Nanobody design against a DUF11 domain-containing protein from Leucothrix

A glutamate stands on a strand of this target, just ahead of a run of valines and alanines, putting a negative charge beside a hydrophobic surface. The target is a DUF11 domain-containing protein from Leucothrix, possibly only one domain of it, and the binder is a 122-residue nanobody. All structures and outcomes here come from a structure prediction model rather than from measurement, and real binding may differ.

Target sequence: MKIIKKIIHVSALAAFLSTMSVSQAAAPPIELSSDVQELVAVVDANGKSQFKAVAADEIVPGDRILYTTTFKNNGDKASDKIVISNPIPNNTRFLSGTATGENSVITYSVDNGVSWGSVQSLKVKLKDGTVRAAEASDYTNIRWEYRRSLQPTEAKAVSFQAQLL

Starting nanobody: QVQLVESGGGSVQAGGSLRLSCAASGSISSFVSVGWYRQAPGKQRELVAAIASIGRTNYADFVKGRFTISRDNAKNTVYLQMNSLKPEDTAVYYCKARRLDEDNPLYIKYYWGQGTQVTVSS

Modelled complex:
Amino acid sequence: MKIIKKIIHVSALAAFLSTMSVSQAAAPPIELSSDVQELVAVVDANGKSQFKAVAADEIVPGDRILYTTTFKNNGDKASDKIVISNPIPNNTRFLSGTATGENSVITYSVDNGVSWGSVQSLKVKLKDGTVRAAEASDYTNIRWEYRRSLQPTEAKAVSFQAQLL
Amino acid sequence: QVQLVESGGGSVQAGGSLRLSCAASGSISSFVSVGWYRQAPGKQRELVAAIASIGRTNYADFVKGRFTISRDNAKNTVYLQMNSLKPEDTAVYYCKARRLDEDNPLYIKYYWGQGTQVTVSS
Repeated sequence: MKIIKKIIHVSALAAFLSTMSVSQAAAPPIELSSDVQELVAVVDANGKSQFKAVAADEIVPGDRILYTTTFKNNGDKASDKIVISNPIPNNTRFLSGTATGENSVITYSVDNGVSWGSVQSLKVKLKDGTVRAAEASDYTNIRWEYRRSLQPTEAKAVSFQAQLL
Repeated sequence: QVQLVESGGGSVQAGGSLRLSCAASGSISSFVSVGWYRQAPGKQRELVAAIASIGRTNYADFVKGRFTISRDNAKNTVYLQMNSLKPEDTAVYYCKARRLDEDNPLYIKYYWGQGTQVTVSS
């Protein structure tokens, strides 16, 4: 069966995640791995709904996507000053408030990672020269600055959600 | 396990209307989504419309407000109301359901109907 899947974006995201950067000074290699899941709404017998993460296979416009990056210290020494940077995939819109990461400071970019700021500080310059506050649809990248040492064999995860356009 | 039976296809003049039905053998409230796809001769199957378990709908851009997807949980049926039909809408229309795999809940099972022909003559 041949279906034209706009969601070949899932495979494109996997390629984007392989370009994630980890910044660390003279530390053992940090292994990055990525996972892309769909969040589906499931309604139980009582009519309550909750999101469940399922393997991404065929995602269509409007569907909710969970992006998870795991960073693991494969070295024999603790690693400090770990920074994880993810692009928000093309043809998706970041979902506000969904970025998570334990012991991390989260910042965003609207200019493909050239500059970074908080939700409250980011602005966008329009073609006519006017400036407005950035909205989640303007975000191009998310950055996590991990504020603890990552011990040998230890792994941590960061995540965010987006909607396929 | 889950069977989907489409009905309501047929021939209609351009500008006309058809209503497609997709009847499920089980409760449609257990599906995470149900959608309609179409395949014209020599073309790949493409999404037309989908409705999620929570009621959110999605439409392909070519629909342009002409089609409406809806569901009736009591009848375990999903409908596609097709108005202002054009010859370009001629295709086999398929119902597709998505359900959590109870044996492996990290995965989705897909079910397809057999298809119903829609022919729109100028």

Both chains are numbered sequentially, with no antibody numbering scheme. In the starting design, the binder's CDR1 and CDR2 meet target Val40, Ala41, Pro61 and Gly62. CDR3 lies against target Val42, Val54, Ala55 and Asp57 and forms salt bridges with Glu38 and Glu58, while framework residues touch Ile3 and Val60. Each variant is made from the working design, the best so far, and compared with it.

The first variant carries Y107I in CDR3, and predicted affinity decreases sharply. Binder Tyr107 rests against target Ala55, whereas with isoleucine the model cannot place the nanobody reliably. A broad ring may cover the small alanine and its surrounding backbone in a way that a short, branched side chain cannot. Tyr107 stays.

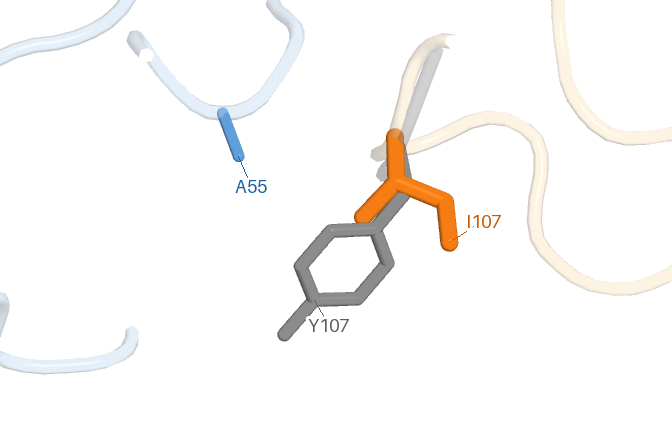
Y107I beside target Ala55, with the old side chain in gray, the new one in orange and target residues in blue. These views use one predicted model apiece and draw its polar contacts as dashes; the description keeps to bonds found in a majority of the models.

R98K, also in CDR3, makes the nanobody far less likely to bind, by the model. Binder Arg98 forms a salt bridge with target Glu38, and the lysine version has no dependable docking position. The positive charge is preserved, so the loss may reflect arginine's longer reach and its flat guanidinium group, which can offer a carboxylate two hydrogen bonds at once.

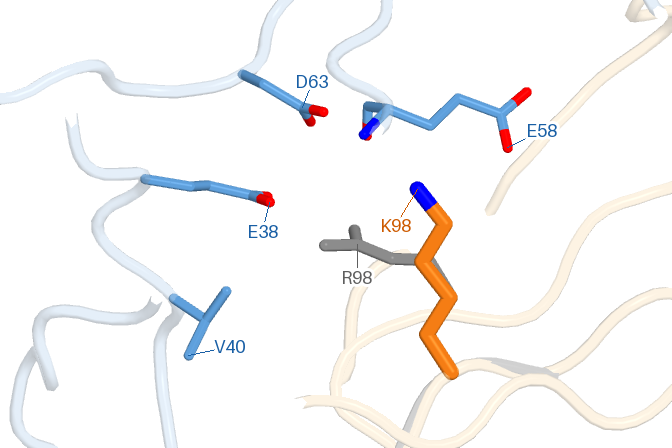
R98K laid onto the earlier design's pose, with target Glu38, Val40, Glu58 and Asp63.

With R98N at the same position, predicted affinity decreases. The Glu38 salt bridge disappears, and the nanobody docks differently, with Asn98 hydrogen bonding to target Asn91. Asparagine is short and neutral, and like lysine it probably cannot reproduce arginine's hold on the glutamate. The working design keeps Arg98.

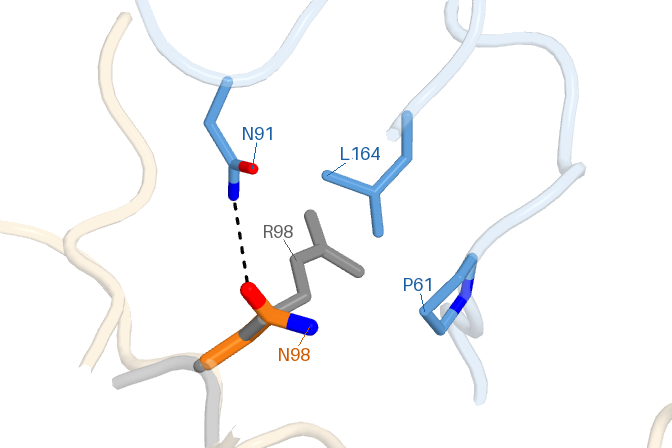
R98N with the old binder laid onto the new pose, showing target Pro61, Asn91 and Leu164.

The CDR3 edit L100F brings a large decrease in predicted affinity. Binder Leu100 sits against target Val42, and replacing it leaves the arrangement of the complex uncertain. Both side chains are hydrophobic, which suggests a problem of shape: the rigid ring may not fit where leucine does. The edit is dropped.

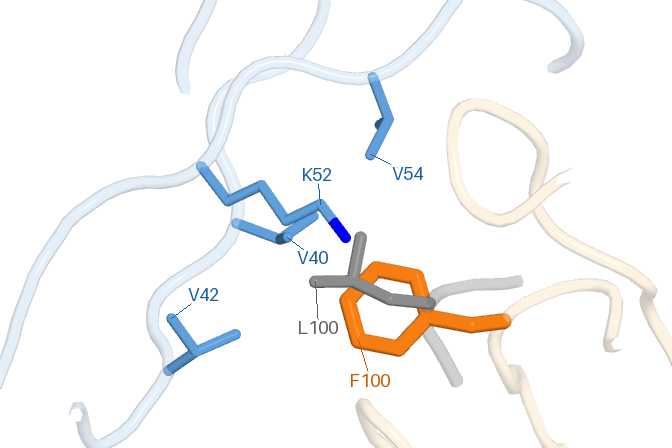
L100F with target Val40, Val42, Lys52 and Val54.

L106F, further along CDR3, increases predicted affinity. Binder Leu106 holds the target through a backbone-to-backbone hydrogen bond with Ala55. Phe106 keeps that bond and also lays its side chain across target Ala53, Val54 and Ala55, while binder Leu100 gains contact with target Lys52. The ring probably helps by burying more of this small-residue, hydrophobic stretch. L106F enters the working design.

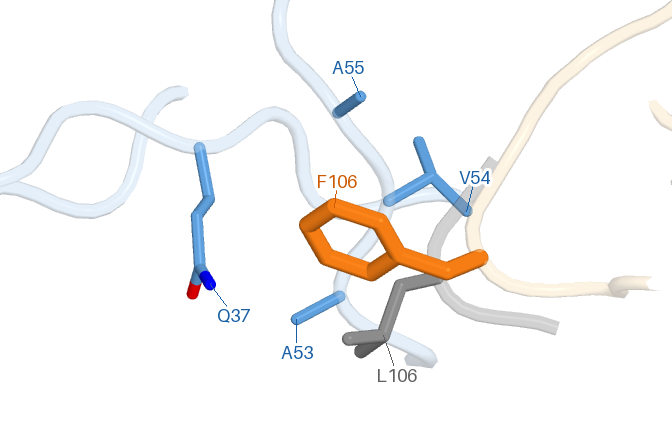
L106F with target Gln37, Ala53, Val54 and Ala55.

When L100F is tried on this new background, the model again finds binding much less likely. Leu100 now lies against target Lys52, but phenylalanine still yields no trustworthy complex. The same result on two backgrounds supports the idea that this position has little room for a ring, and leucine remains.

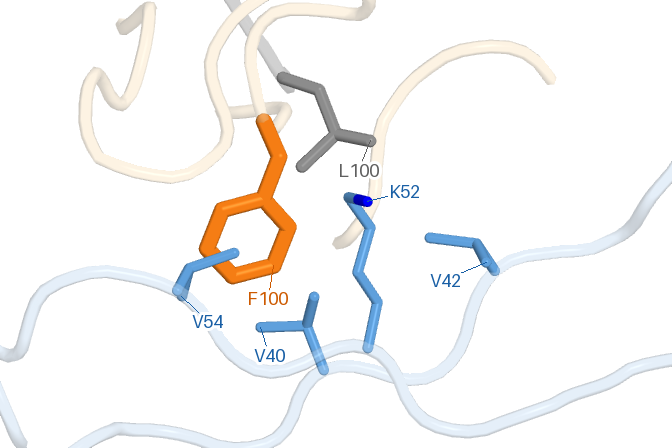
L100F laid onto the earlier design's pose, with target Val40, Val42, Lys52 and Val54.

Next comes V32I in CDR1, for which predicted affinity decreases steeply. Both valine and isoleucine touch target Val40, but the variant loses the hydrogen bond from binder Ser53 to the backbone of target Ala41. The extra carbon may nudge the neighbouring CDR2 in this complex, although the contacts alone do not explain so large an effect. Val32 is retained.

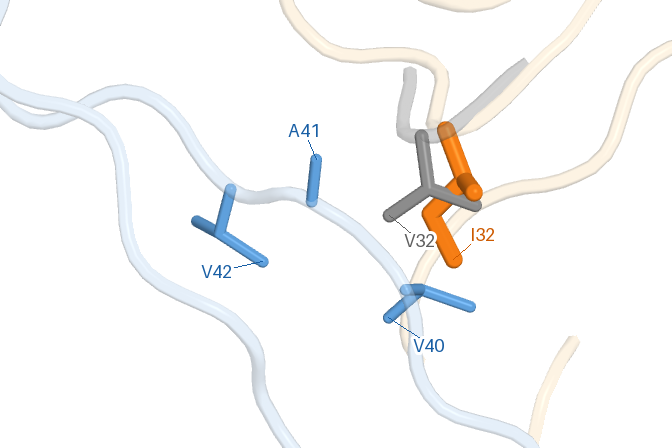
V32I with target Val40, Ala41 and Val42.

The L100N variant is less likely to bind, according to the model. Leucine's contact with target Lys52 is gone, Asn100 finds no stable partner, and the nanobody takes up a different pose. Asparagine is close to leucine in size but polar. Together with the phenylalanine results, this suggests that the position needs both hydrophobic character and moderate bulk, so Leu100 stays.

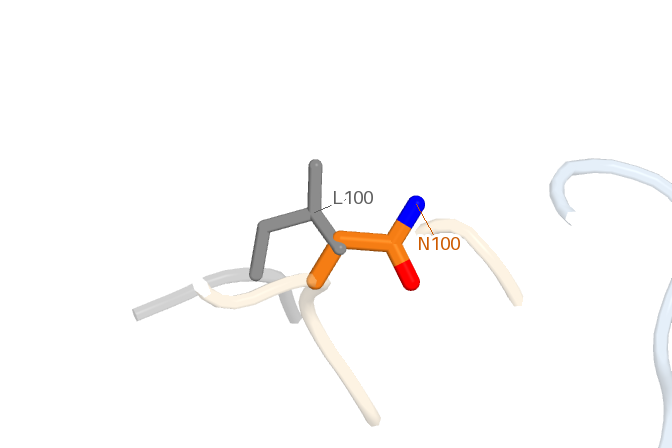
L100N with the old binder laid onto the new pose, where no target residue is close enough to be drawn.

In CDR2, R56L decreases predicted affinity. Binder Arg56 hydrogen bonds to the backbone of target Gly62 in the starting design, but it has no persistent contact in the working design, and neither does leucine. The contacts leave this result unexplained, and arginine is kept.

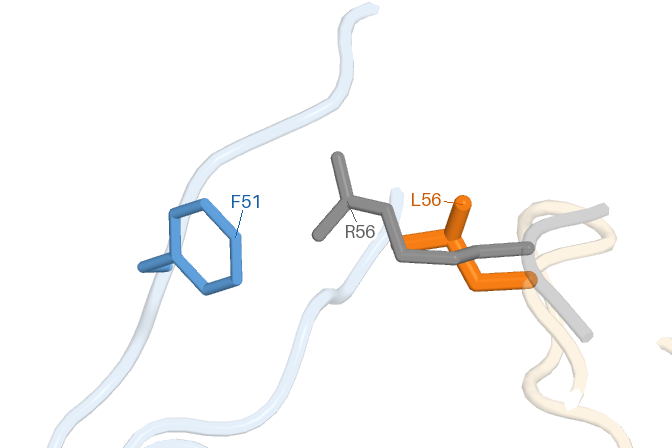
R56L with target Phe51.

Predicted affinity increases with P105D in CDR3. Binder Pro105 simply leans against target Lys52. Asp105 keeps that contact and adds a salt bridge and a backbone hydrogen bond with the same lysine, and the neighbouring Phe106 now reaches target Gln37. The carboxylate complements the lysine's charge, and removing proline's ring may also let the loop settle more closely. P105D joins L106F in the working design.

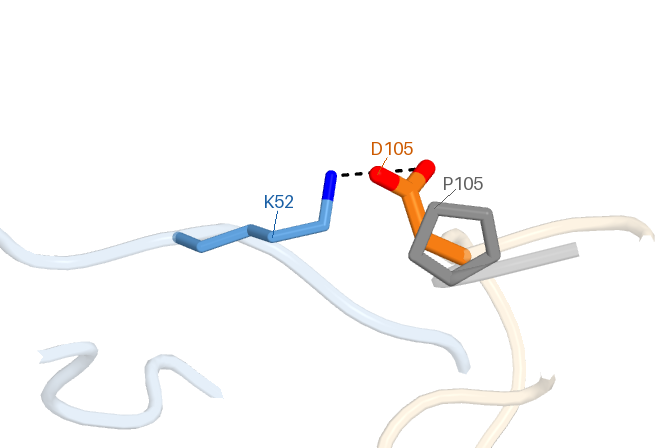
P105D with target Lys52.

Changing that residue again, with D105I, makes binding far less likely in the model. Ile105 still touches target Lys52, but without the salt bridge or the hydrogen bond. Binder Phe106 also loses target Gln37, Ala53 and Val54. Proline and isoleucine both offer only nonpolar contact here, so aspartate's polar hold seems to be the advantage, and branched isoleucine may additionally unseat the adjacent ring. Asp105 stays.

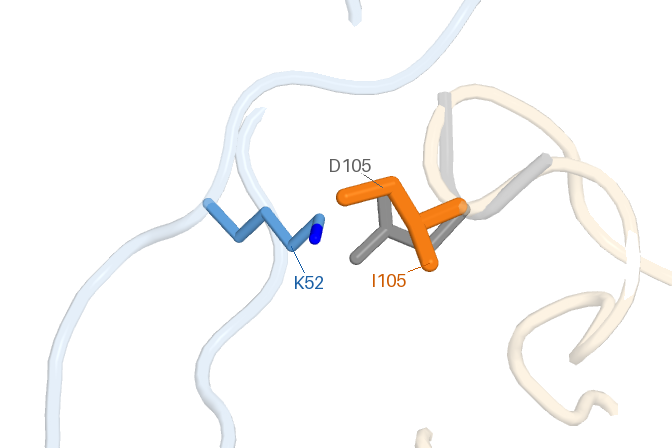
D105I with target Lys52.

F106I gives a decrease in predicted affinity. The backbone hydrogen bond with target Ala55 survives, but the side-chain packing against Gln37, Ala53, Val54 and Ala55 does not. Elsewhere, binder Gln44 meets target Ile4 and binder Tyr110 hydrogen bonds to target Asp57, without making up the difference. Since both leucine and isoleucine fall short, the breadth of the ring appears to matter, and Phe106 is kept.

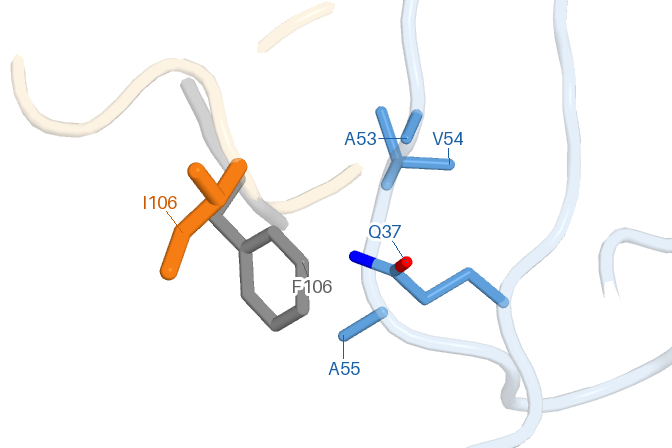
F106I with target Gln37, Ala53, Val54 and Ala55.

V32I returns, now alongside Asp105 and Phe106, and predicted affinity is essentially unchanged. Ile32 touches target Val40 as valine does. This time the Ser53 hydrogen bond is not lost, though binder Phe106 slips away from target Gln37. The cost of isoleucine therefore seems to depend on the rest of the interface. It brings no gain on either background, so valine remains.

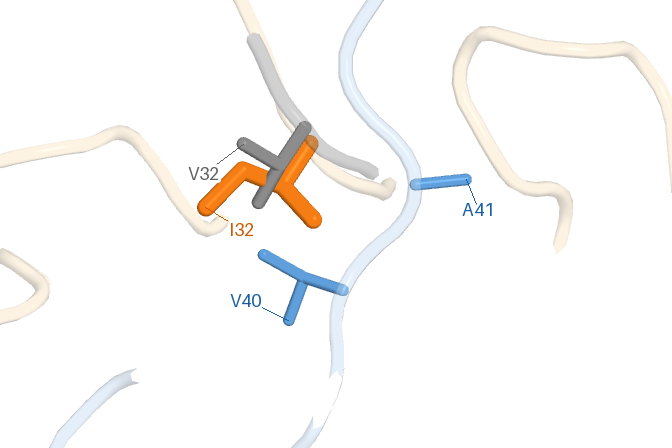
V32I with target Val40 and Ala41.

With K96S in CDR3, the nanobody is much less likely to bind, by the model. Binder Lys96 forms a salt bridge with target Glu58, while serine makes no lasting contact and the pose shifts. Binder Tyr37 gains target Val60, Arg98 gains a salt bridge with target Asp63, and Tyr110 bonds to the Glu58 backbone. However, the Ser53 bond to target Ala41 and the Phe106 contact with target Gln37 are lost. The lysine probably helps fix the nanobody's position, and it stays.

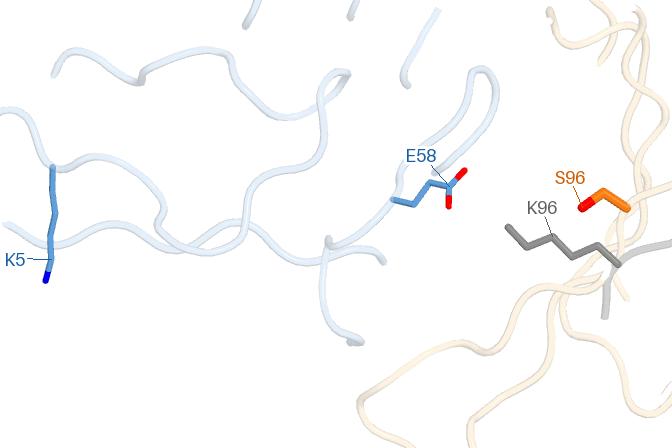
K96S with target Lys5 and Glu58.

S53P in CDR2 leaves predicted affinity about where it was. Binder Ser53 hydrogen bonds to the backbone of target Ala41, whereas proline only grazes Ala41 and Val43. That bond thus appears dispensable here, which cautions against blaming its loss alone for the earlier V32I and K96S results. The edit is not carried forward.

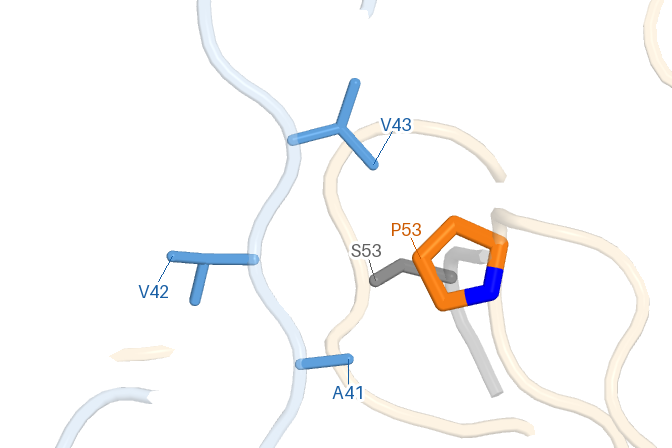
S53P with target Ala41, Val42 and Val43.

The best design overall carries P105D/L106F. Its predicted affinity is higher than that of the starting nanobody, and the model is moderately confident in its interface.

Final nanobody: QVQLVESGGGSVQAGGSLRLSCAASGSISSFVSVGWYRQAPGKQRELVAAIASIGRTNYADFVKGRFTISRDNAKNTVYLQMNSLKPEDTAVYYCKARRLDEDNDFYIKYYWGQGTQVTVSS

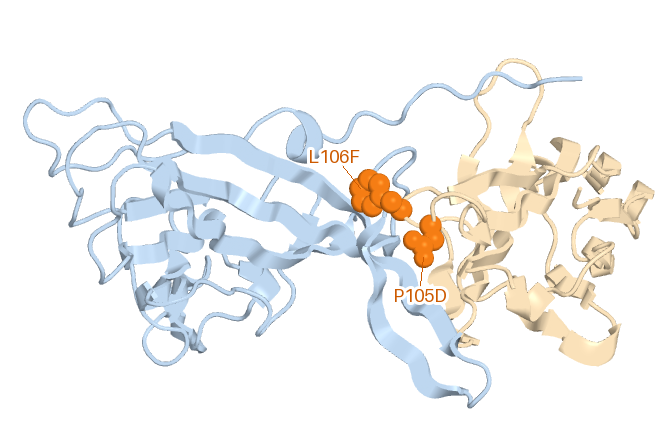
The whole final complex, with the target in pale blue, the binder in pale orange and the side chains changed from the start as orange spheres.

The predictions favor a binder whose CDR3 matches three target charges: Lys96 for Glu58, Arg98 for Glu38 and Asp105 for Lys52. They also favor hydrophobic cover around those pairs, with leucine at binder position 100 against target Lys52, phenylalanine at 106 across target Gln37 and Ala53 to Ala55, and tyrosine at 107 against Ala55. Binder Val32 meets target Val40, and position 53 accepts serine or proline. Binder Leu47, Ile54, Asn58 and Ile108 also contact the target but remain untested. Binder Arg56 is preferred to leucine for unclear reasons, even though it ends up near the like charge of target Arg64.

The model disfavors serine at binder position 96, lysine or asparagine at 98, phenylalanine or asparagine at 100, and isoleucine at 105, 106 or 107. Isoleucine at 32 is neutral at best. On this surface, keeping the same charge or hydrophobicity is often not enough in the predictions, and the side chain also needs a suitable reach and shape.